Sequence changes in a minibinder against an HTH Mu-type domain-containing protein

The target is an HTH Mu-type domain-containing protein from Enterobacterales.

Target sequence: MKKEWYTAMELTGVGELPRSPQGVNARAKREEWLRQKRTGVQGRAIEYHYSCFPESTLTVLELNETSPEYQVQKQDPLSIWVSAFNLLTEEEKEVITEVILRDGIRSFLEKITAT

Starting binder sequence: SPEEQRRFERLMRQGRRLLRELERERDPEEQIGLAQDILIILQGLAERAPGSPENARRFRRLARRSLFAFFRIASQ

Predicted complex (target, then binder):
Amino acid sequence: MKKEWYTAMELTGVGELPRSPQGVNARAKREEWLRQKRTGVQGRAIEYHYSCFPESTLTVLELNETSPEYQVQKQDPLSIWVSAFNLLTEEEKEVITEVILRDGIRSFLEKITAT
Amino acid sequence: SPEEQRRFERLMRQGRRLLRELERERDPEEQIGLAQDILIILQGLAERAPGSPENARRFRRLARRSLFAFFRIASQ
């Protein structure tokens, strides 16, 4: 990780962190995260050091730093599904597509949740 | 390499963790955020799964579970 200090706004919704800056700040206070004040544009912002973040948050931040194209625009759920589907091999895509076309969405869901 | 396997394991662990959280989450905004993060992790896994049949199987299982969860969210 090249970037070490993050504001609550930058951390909002990253990994398991809360979806509000207030929630991030509350967690940071509860867990006593390392923090600093940065003076700059828009006054003084509190920043937190990455060494204190949950591993899920670090994982996402690291991926975004090394592969900025993964920071796709805010997406609706269907667009997210399509993006994940396209990560599969062509064989896997055809299997899933065939199940959906033949048996419908419910049958597909039963097959991927079966033991 | 040992370093690449450790990175793969980290991505798998965090992907599974976030997927469990997504499966329990009821707030639509939280669900979308979790799904976006899981997608980012799946992309990282896809780049790292080749070269090990076991890693490829683990990646595909997580990807299929994720597709199910994403579809459920999309159909709400």

All structures and outcomes here are computed predictions, not measurements.

In trial 1, how does the binder fare with tyrosine in place of Gln36 and asparagine in place of Arg60? Gln36 rests on the target's Ile80, and Arg60 forms a salt bridge with target Glu92.

Result: The variant scores below the starting design, which remains the template for further changes. Its placement is uncertain, but losing the charge pair may contribute.

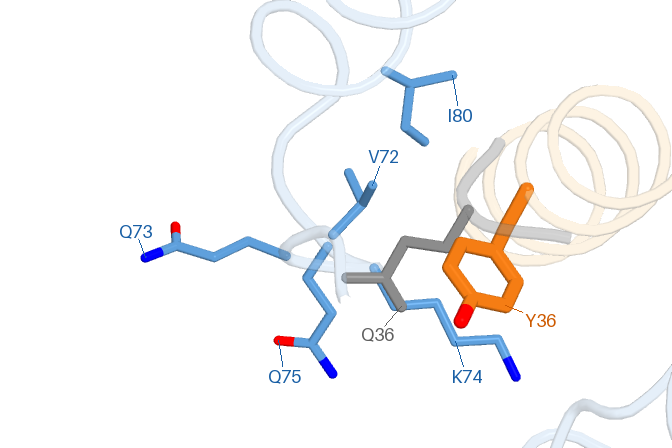
Tyrosine (orange) in place of binder Gln36 (gray), with target residues including Val72, Lys74 and Ile80 in blue. In every panel, a dashed line is a polar contact in that particular model; the text counts only contacts that most of the models share.

What comes of glutamate in place of Gly33 and alanine in place of Gln43 in trial 2? Both sit on the binder's second helix, Gly33 grazing the target's Arg19 and Gln43 lying against target Tyr70 and Leu87.

Result: It ranks lower than the template and has no reliable pose. Alanine may be too short to reach glutamine's partners, though either change could be responsible.

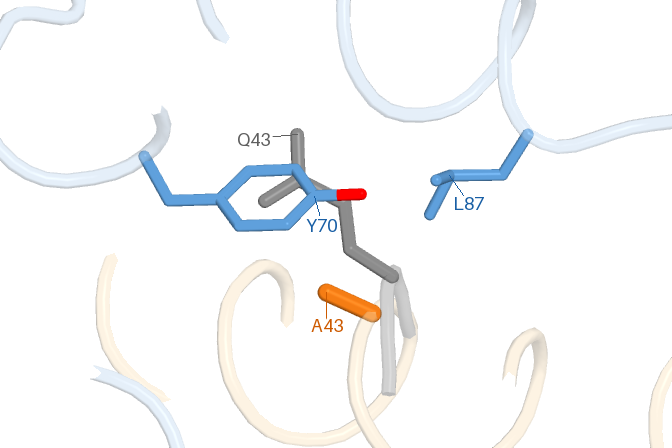
Alanine in place of binder Gln43, with target Tyr70 and Leu87.

What does trial 3 show with tyrosine in place of both Glu30 and Gly44? The binder's Glu30 pairs with target Arg19, while Gly44 only brushes target Leu63 and Tyr70.

Result: It comes out ahead in the prediction and becomes the template. Tyr30 keeps contact with Arg19 without the salt bridge, and Tyr44 settles against Leu63 and Tyr70. Covering more nonpolar surface may help, but neither change is tested alone.

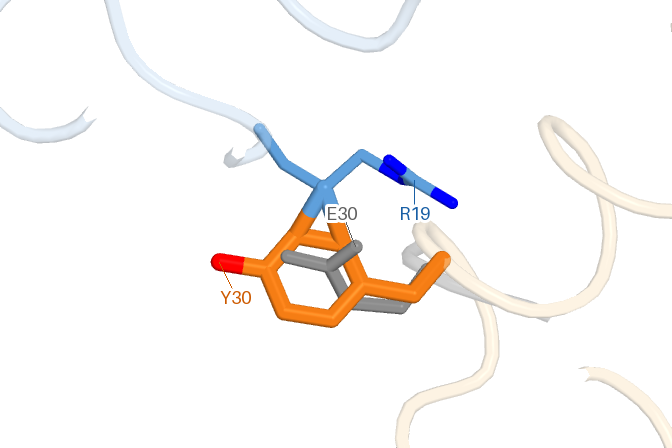
Tyrosine in place of binder Glu30, with target Arg19.

In trial 4, what follows from phenylalanine in place of Arg10 and proline in place of Leu34? Arg10, on the binder's first helix, forms a salt bridge with target Glu62, and Leu34 hardly reaches target Gly15.

Result: The calculation strongly disfavors the pair and cannot place the binder with confidence. Proline probably disturbs the second helix, and phenylalanine cannot pair with a charge.

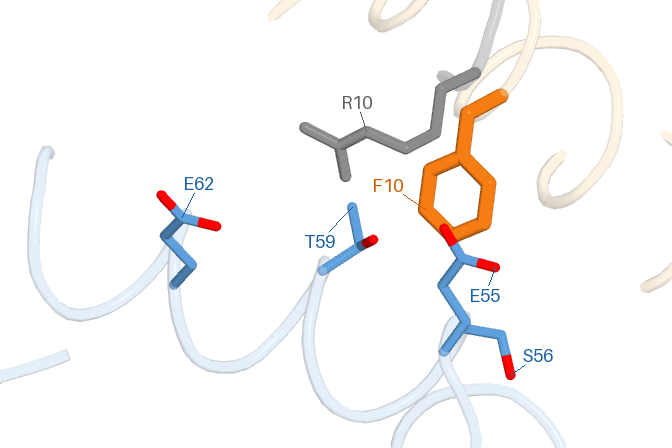
Phenylalanine in place of binder Arg10, with target Glu55, Ser56, Thr59 and Glu62.

How does trial 5 go, with tryptophan in place of Gln43 and tyrosine in place of Ala74? The binder's Gln43 touches target Tyr70 and Leu87, and Ala74, on its third helix, touches target Pro77.

Result: It scores below the template. Trp43 keeps Tyr70 but loses Leu87, which binder Leu42 now meets, and Tyr74 reaches target Leu78 as well as Pro77. The bulky indole may fit less well than glutamine, but the contacts give no clear explanation.

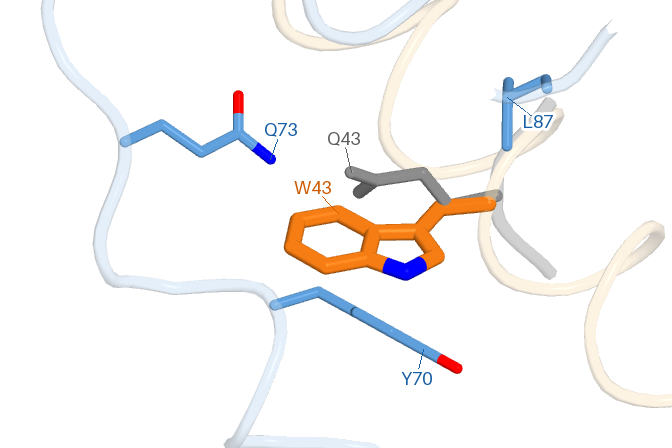
Tryptophan in place of binder Gln43, with target Tyr70, Gln73 and Leu87.

What happens in trial 6 with glutamine in place of Arg13 and asparagine in place of Phe70? The binder's Arg13 pairs with target Glu55, and its Phe70 nestles against target Ile80, Trp81 and Ala84.

Result: The variant ranks far lower, with no dependable model of the complex. A small polar amide is probably a poor match for that hydrophobic patch, and a charge pair is removed at the same time.

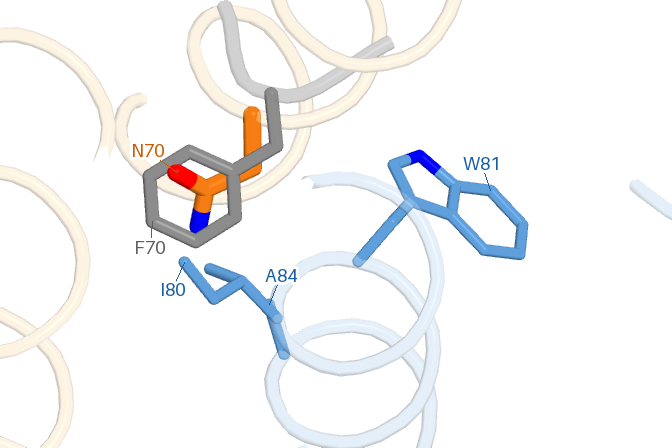
Asparagine in place of binder Phe70, with target Ile80, Trp81 and Ala84.

In trial 7, what is the effect of leucine in place of Ile41 and tyrosine in place of Phe68? These binder residues contact the target's Thr59 and Ile112, respectively.

Result: The design falls far behind in the prediction, and its pose is unresolved. Both changes are chemically modest, so a snug fit may be sensitive to altered branching or an added hydroxyl.

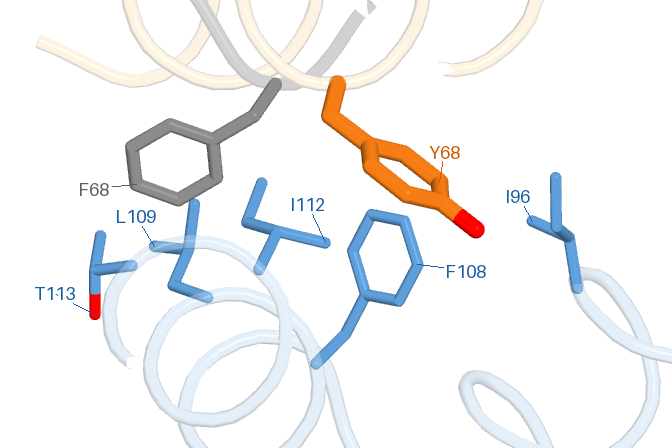
Tyrosine in place of binder Phe68, with target Phe108, Leu109, Ile112 and their neighbors.

Where does trial 8 land with glycine in place of Leu11 and tyrosine in place of Ala63? The binder's Leu11 lightly touches target Thr59 and Leu63, and its Ala63 skims target Leu88.

Result: It scores far below the template, without a trustworthy pose. Glycine tends to loosen helices and tyrosine needs much more room than alanine, so the binder's own fold may suffer.

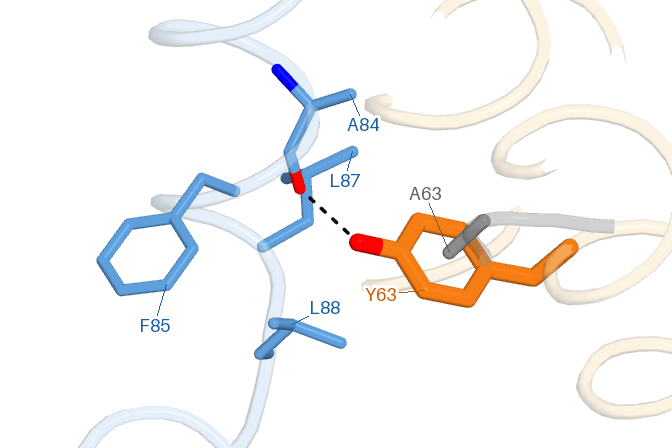
Tyrosine in place of binder Ala63, with target Ala84, Phe85, Leu87 and Leu88.

What does trial 9 give with methionine in place of Leu34 and histidine in place of Ile73? These binder residues make only glancing contact with the target's Gly15 and Pro77, respectively.

Result: It is heavily disfavored by the calculation, and no clear binding arrangement emerges. Such light contacts do not explain so large a drop.

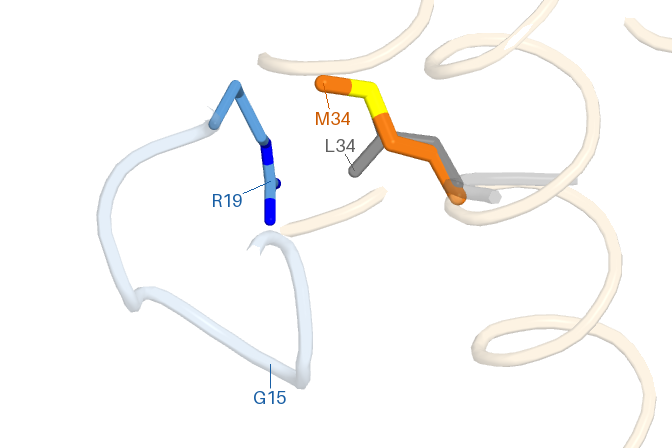
Methionine in place of binder Leu34, with target Gly15 and Arg19.

In trial 10, how do tyrosine in place of Arg10 and lysine in place of Gln14 compare? The binder's Arg10 pairs with target Glu62. Its Gln14 lies against target Glu55, Ser56 and Thr59, hydrogen bonding to Glu55 and the Ser56 backbone.

Result: The variant ranks much lower and cannot be placed reliably. The missing salt bridge, or a lysine charge confined in a close-fitting site, could account for this.

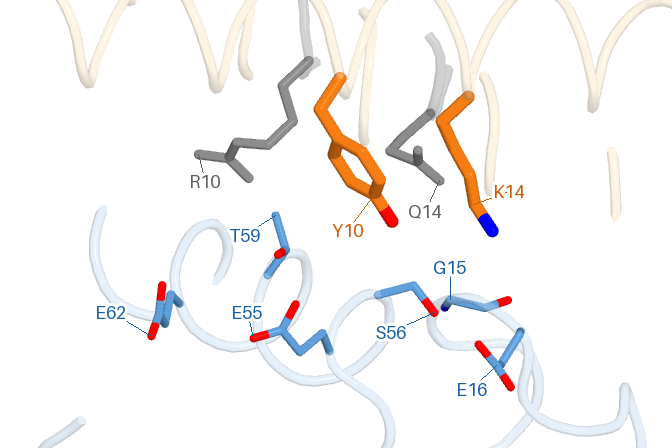
Lysine in place of binder Gln14 and tyrosine in place of Arg10, with target residues including Glu55, Ser56, Thr59 and Glu62.

What about trial 11, with tryptophan in place of Tyr44 and tyrosine in place of Ala74? The binder's Tyr44 covers target Leu63 and Tyr70, and its Ala74 meets target Pro77.

Result: It scores about level with the template, which is kept. Trp44 has the same partners, and Tyr74 again adds target Leu78. Both positions seem to accept larger rings, hinting that Trp43 is the costlier change in trial 5.

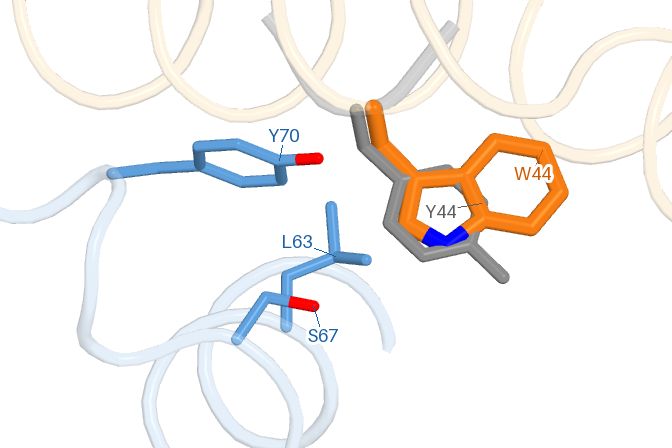
Tryptophan in place of binder Tyr44, with target Leu63, Ser67 and Tyr70.

How does trial 12 turn out with glutamate in place of Tyr30 and asparagine in place of Gln43? The binder's Tyr30 leans on target Arg19, and its Gln43 on target Tyr70 and Leu87.

Result: It comes out far behind in the prediction, with its placement in doubt. Asparagine may be too short for the site, although the return to Glu30 prevents a clean reading.

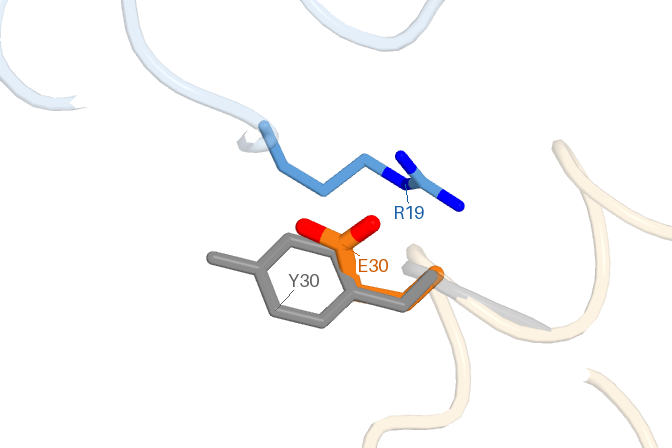
Glutamate in place of binder Tyr30, with target Arg19 and the variant laid onto the earlier design's pose.

In trial 13, what comes of alanine in place of Gln14 and leucine in place of Glu21? The binder's Gln14 hydrogen bonds to target Glu55 and Ser56, while its Glu21 just brushes target Glu16.

Result: The variant ranks far higher and becomes the template. Ala14 fits against target Ser56 and Thr59, Leu21 rests on Glu16, and binder Arg10, Leu11 and Arg13 gain packing contacts. A smaller residue may let the first helix settle closer, and leucine removes a negative charge near another. Either or both could explain the gain.

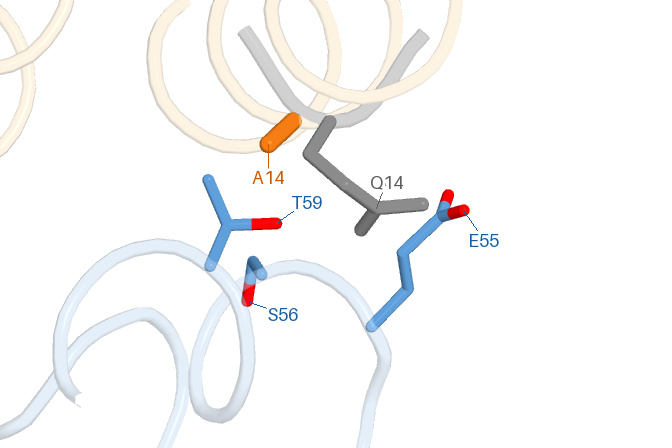
Alanine in place of binder Gln14, with target Glu55, Ser56 and Thr59.

What does trial 14 show with alanine in place of Tyr44 and arginine in place of Phe68? The binder's Tyr44 contacts target Leu63 and Tyr70, and its Phe68 contacts target Leu109, Ile112 and Thr113.

Result: The ranking is essentially unchanged, and the template stays. Ala44 keeps only Leu63 and Arg68 only Thr113. New contacts, from binder Ala46 to target Leu87 and binder Ile73 to target Pro77, may compensate. Neither ring appears essential here, so a snug fit at position 68 is a doubtful explanation for trial 7.

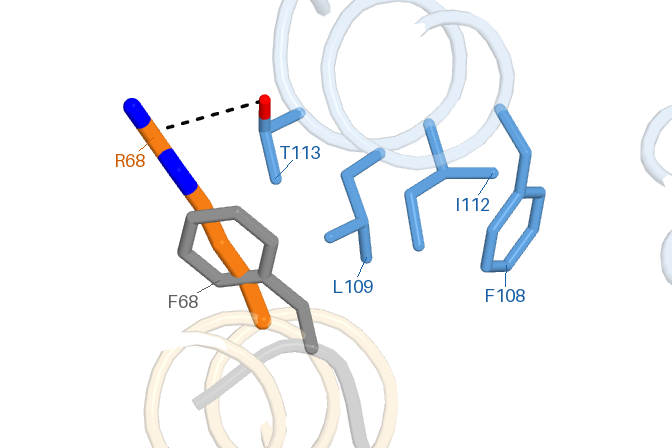
Arginine in place of binder Phe68, with target Phe108, Leu109, Ile112 and Thr113.

How does trial 15 fare with glutamine in place of Leu39 and arginine in place of Gln43? The binder's Leu39 sits against target Ile80, Ser83 and Ala84, and its Gln43 against target Tyr70 and Leu87.

Result: It is disfavored by the calculation. Gln39 touches target Val72 and Ser83 but leaves Ile80 and Ala84, while Arg43 hydrogen bonds to the target backbone from Glu69 to Gln71 and loses Leu87. The new bonds apparently do not repay the lost hydrophobic packing.

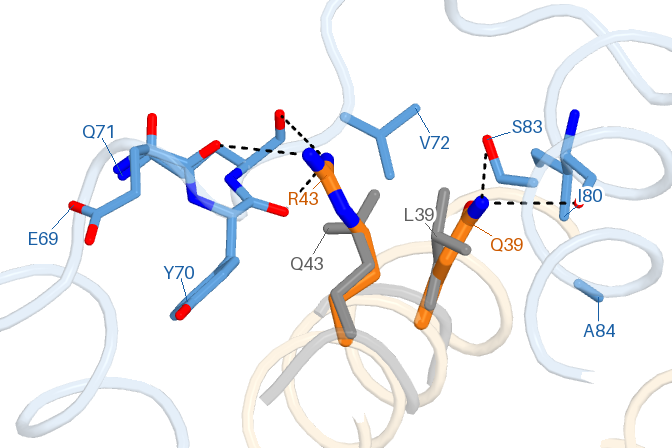
Glutamine in place of binder Leu39 and arginine in place of Gln43, with target Glu69 to Val72, Ile80, Ser83 and Ala84.

In trial 16, what follows from glycine in place of Tyr30 and leucine in place of Phe71? The binder's Tyr30 touches target Arg19, and its Phe71 touches target Trp81 and Ile105.

Result: It scores far below the template, and the binder shifts. Gly30 only grazes target Glu16, Leu71 meets target Trp81, Phe108 and Leu109, and binder Arg10 loses its salt bridge to target Glu62. Shrinking both side chains may remove supports that hold the pose.

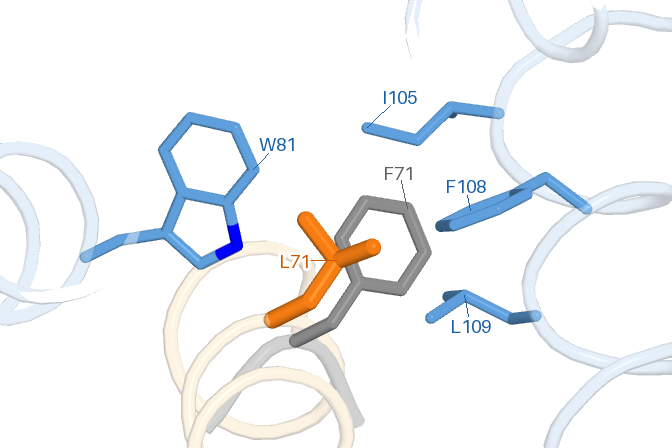
Leucine in place of binder Phe71, with target Trp81, Ile105, Phe108 and Leu109 and the old binder laid onto the new pose.

What happens in trial 17 with glutamate in place of Tyr30 and asparagine in place of Asp37? The binder's Tyr30 lies on target Arg19, and its Asp37 touches target Val60 and hydrogen bonds to the backbone of target Gly15.

Result: The calculation favors this variant, which becomes the template. Glu30 hydrogen bonds to the Arg19 backbone, Asn37 to the backbones of target Gly13 and Gly15, and binder Gln36 gains a bond to Arg19. An amide both donates and accepts hydrogen bonds, which may suit this target loop, though its effect is not isolated.

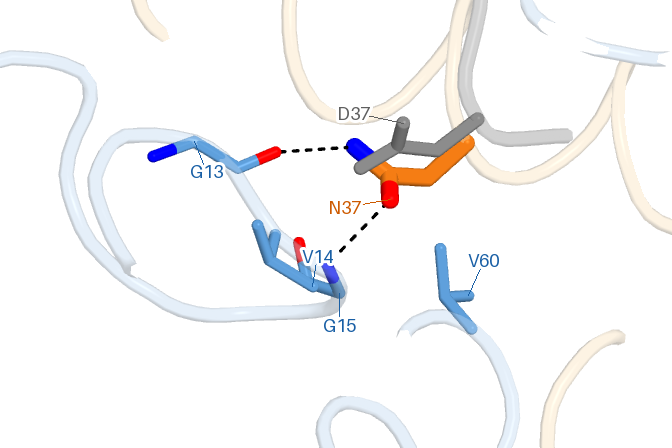
Asparagine in place of binder Asp37, with target Gly13, Val14, Gly15 and Val60.

Where does trial 18 land with proline in place of Arg13 and glutamate in place of Leu39? The binder's Arg13 pairs with target Glu55, and its Leu39 fits among target Val72, Ile80, Ser83 and Ala84.

Result: It ranks lower. Pro13 makes no lasting contact, and binder Arg10 takes over the pairing with Glu55. Glu39 gains a salt bridge to target Lys74 and a hydrogen bond to Ser83, but loses Val72 and Ala84. Helix strain from proline and a charge in a largely nonpolar site are both plausible costs.

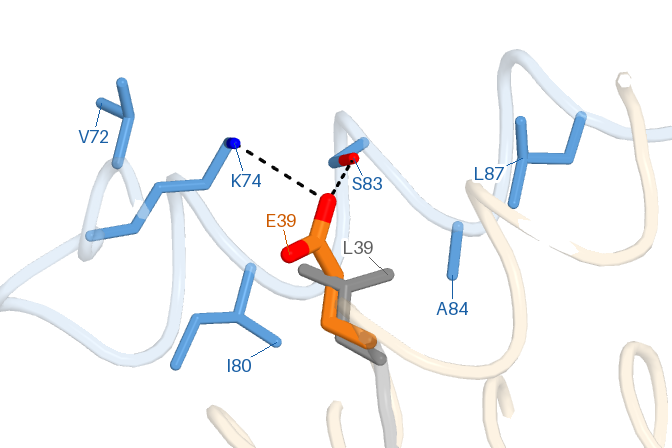
Glutamate in place of binder Leu39, with target residues including Val72, Lys74, Ile80 and Ser83.

The best design overall is that of trial 17, which ranks far higher than the start in the prediction. It carries Ala14, Leu21, Asn37 and Tyr44, with position 30 back at glutamate.

Final binder sequence: SPEEQRRFERLMRAGRRLLRLLERERDPEEQIGLAQNILIILQYLAERAPGSPENARRFRRLARRSLFAFFRIASQ

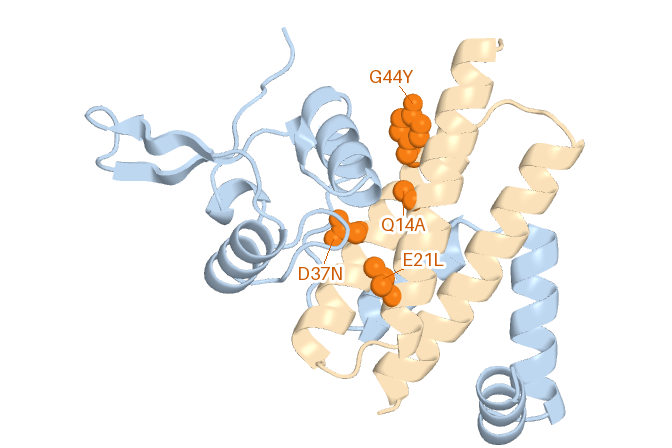
The whole final complex, with the target pale blue, the binder pale orange and side chains that differ from the start as orange spheres.

What does this target want from a binder? The predictions favor a hydrophobic center, with binder Leu39, Leu67, Phe70 and Phe71 covering the target surface around Ile80, Trp81 and Ala84. Around it, binder Arg10, Arg13, Arg17 and Arg60 pair with target Glu62, Glu55, Glu16 and Glu92, respectively.

Although the changes all come in pairs, the rankings point to a small residue at binder position 14, a nonpolar one at 21 and a neutral amide at 37. They also favor glutamine at 43, since every variant that replaces it falls behind. Position 44 accepts tyrosine, tryptophan or alanine, each touching target Leu63. The calculation disfavors variants that put proline or glycine into the binder's helices, or polar side chains at its positions 39 and 70, even when new hydrogen bonds form.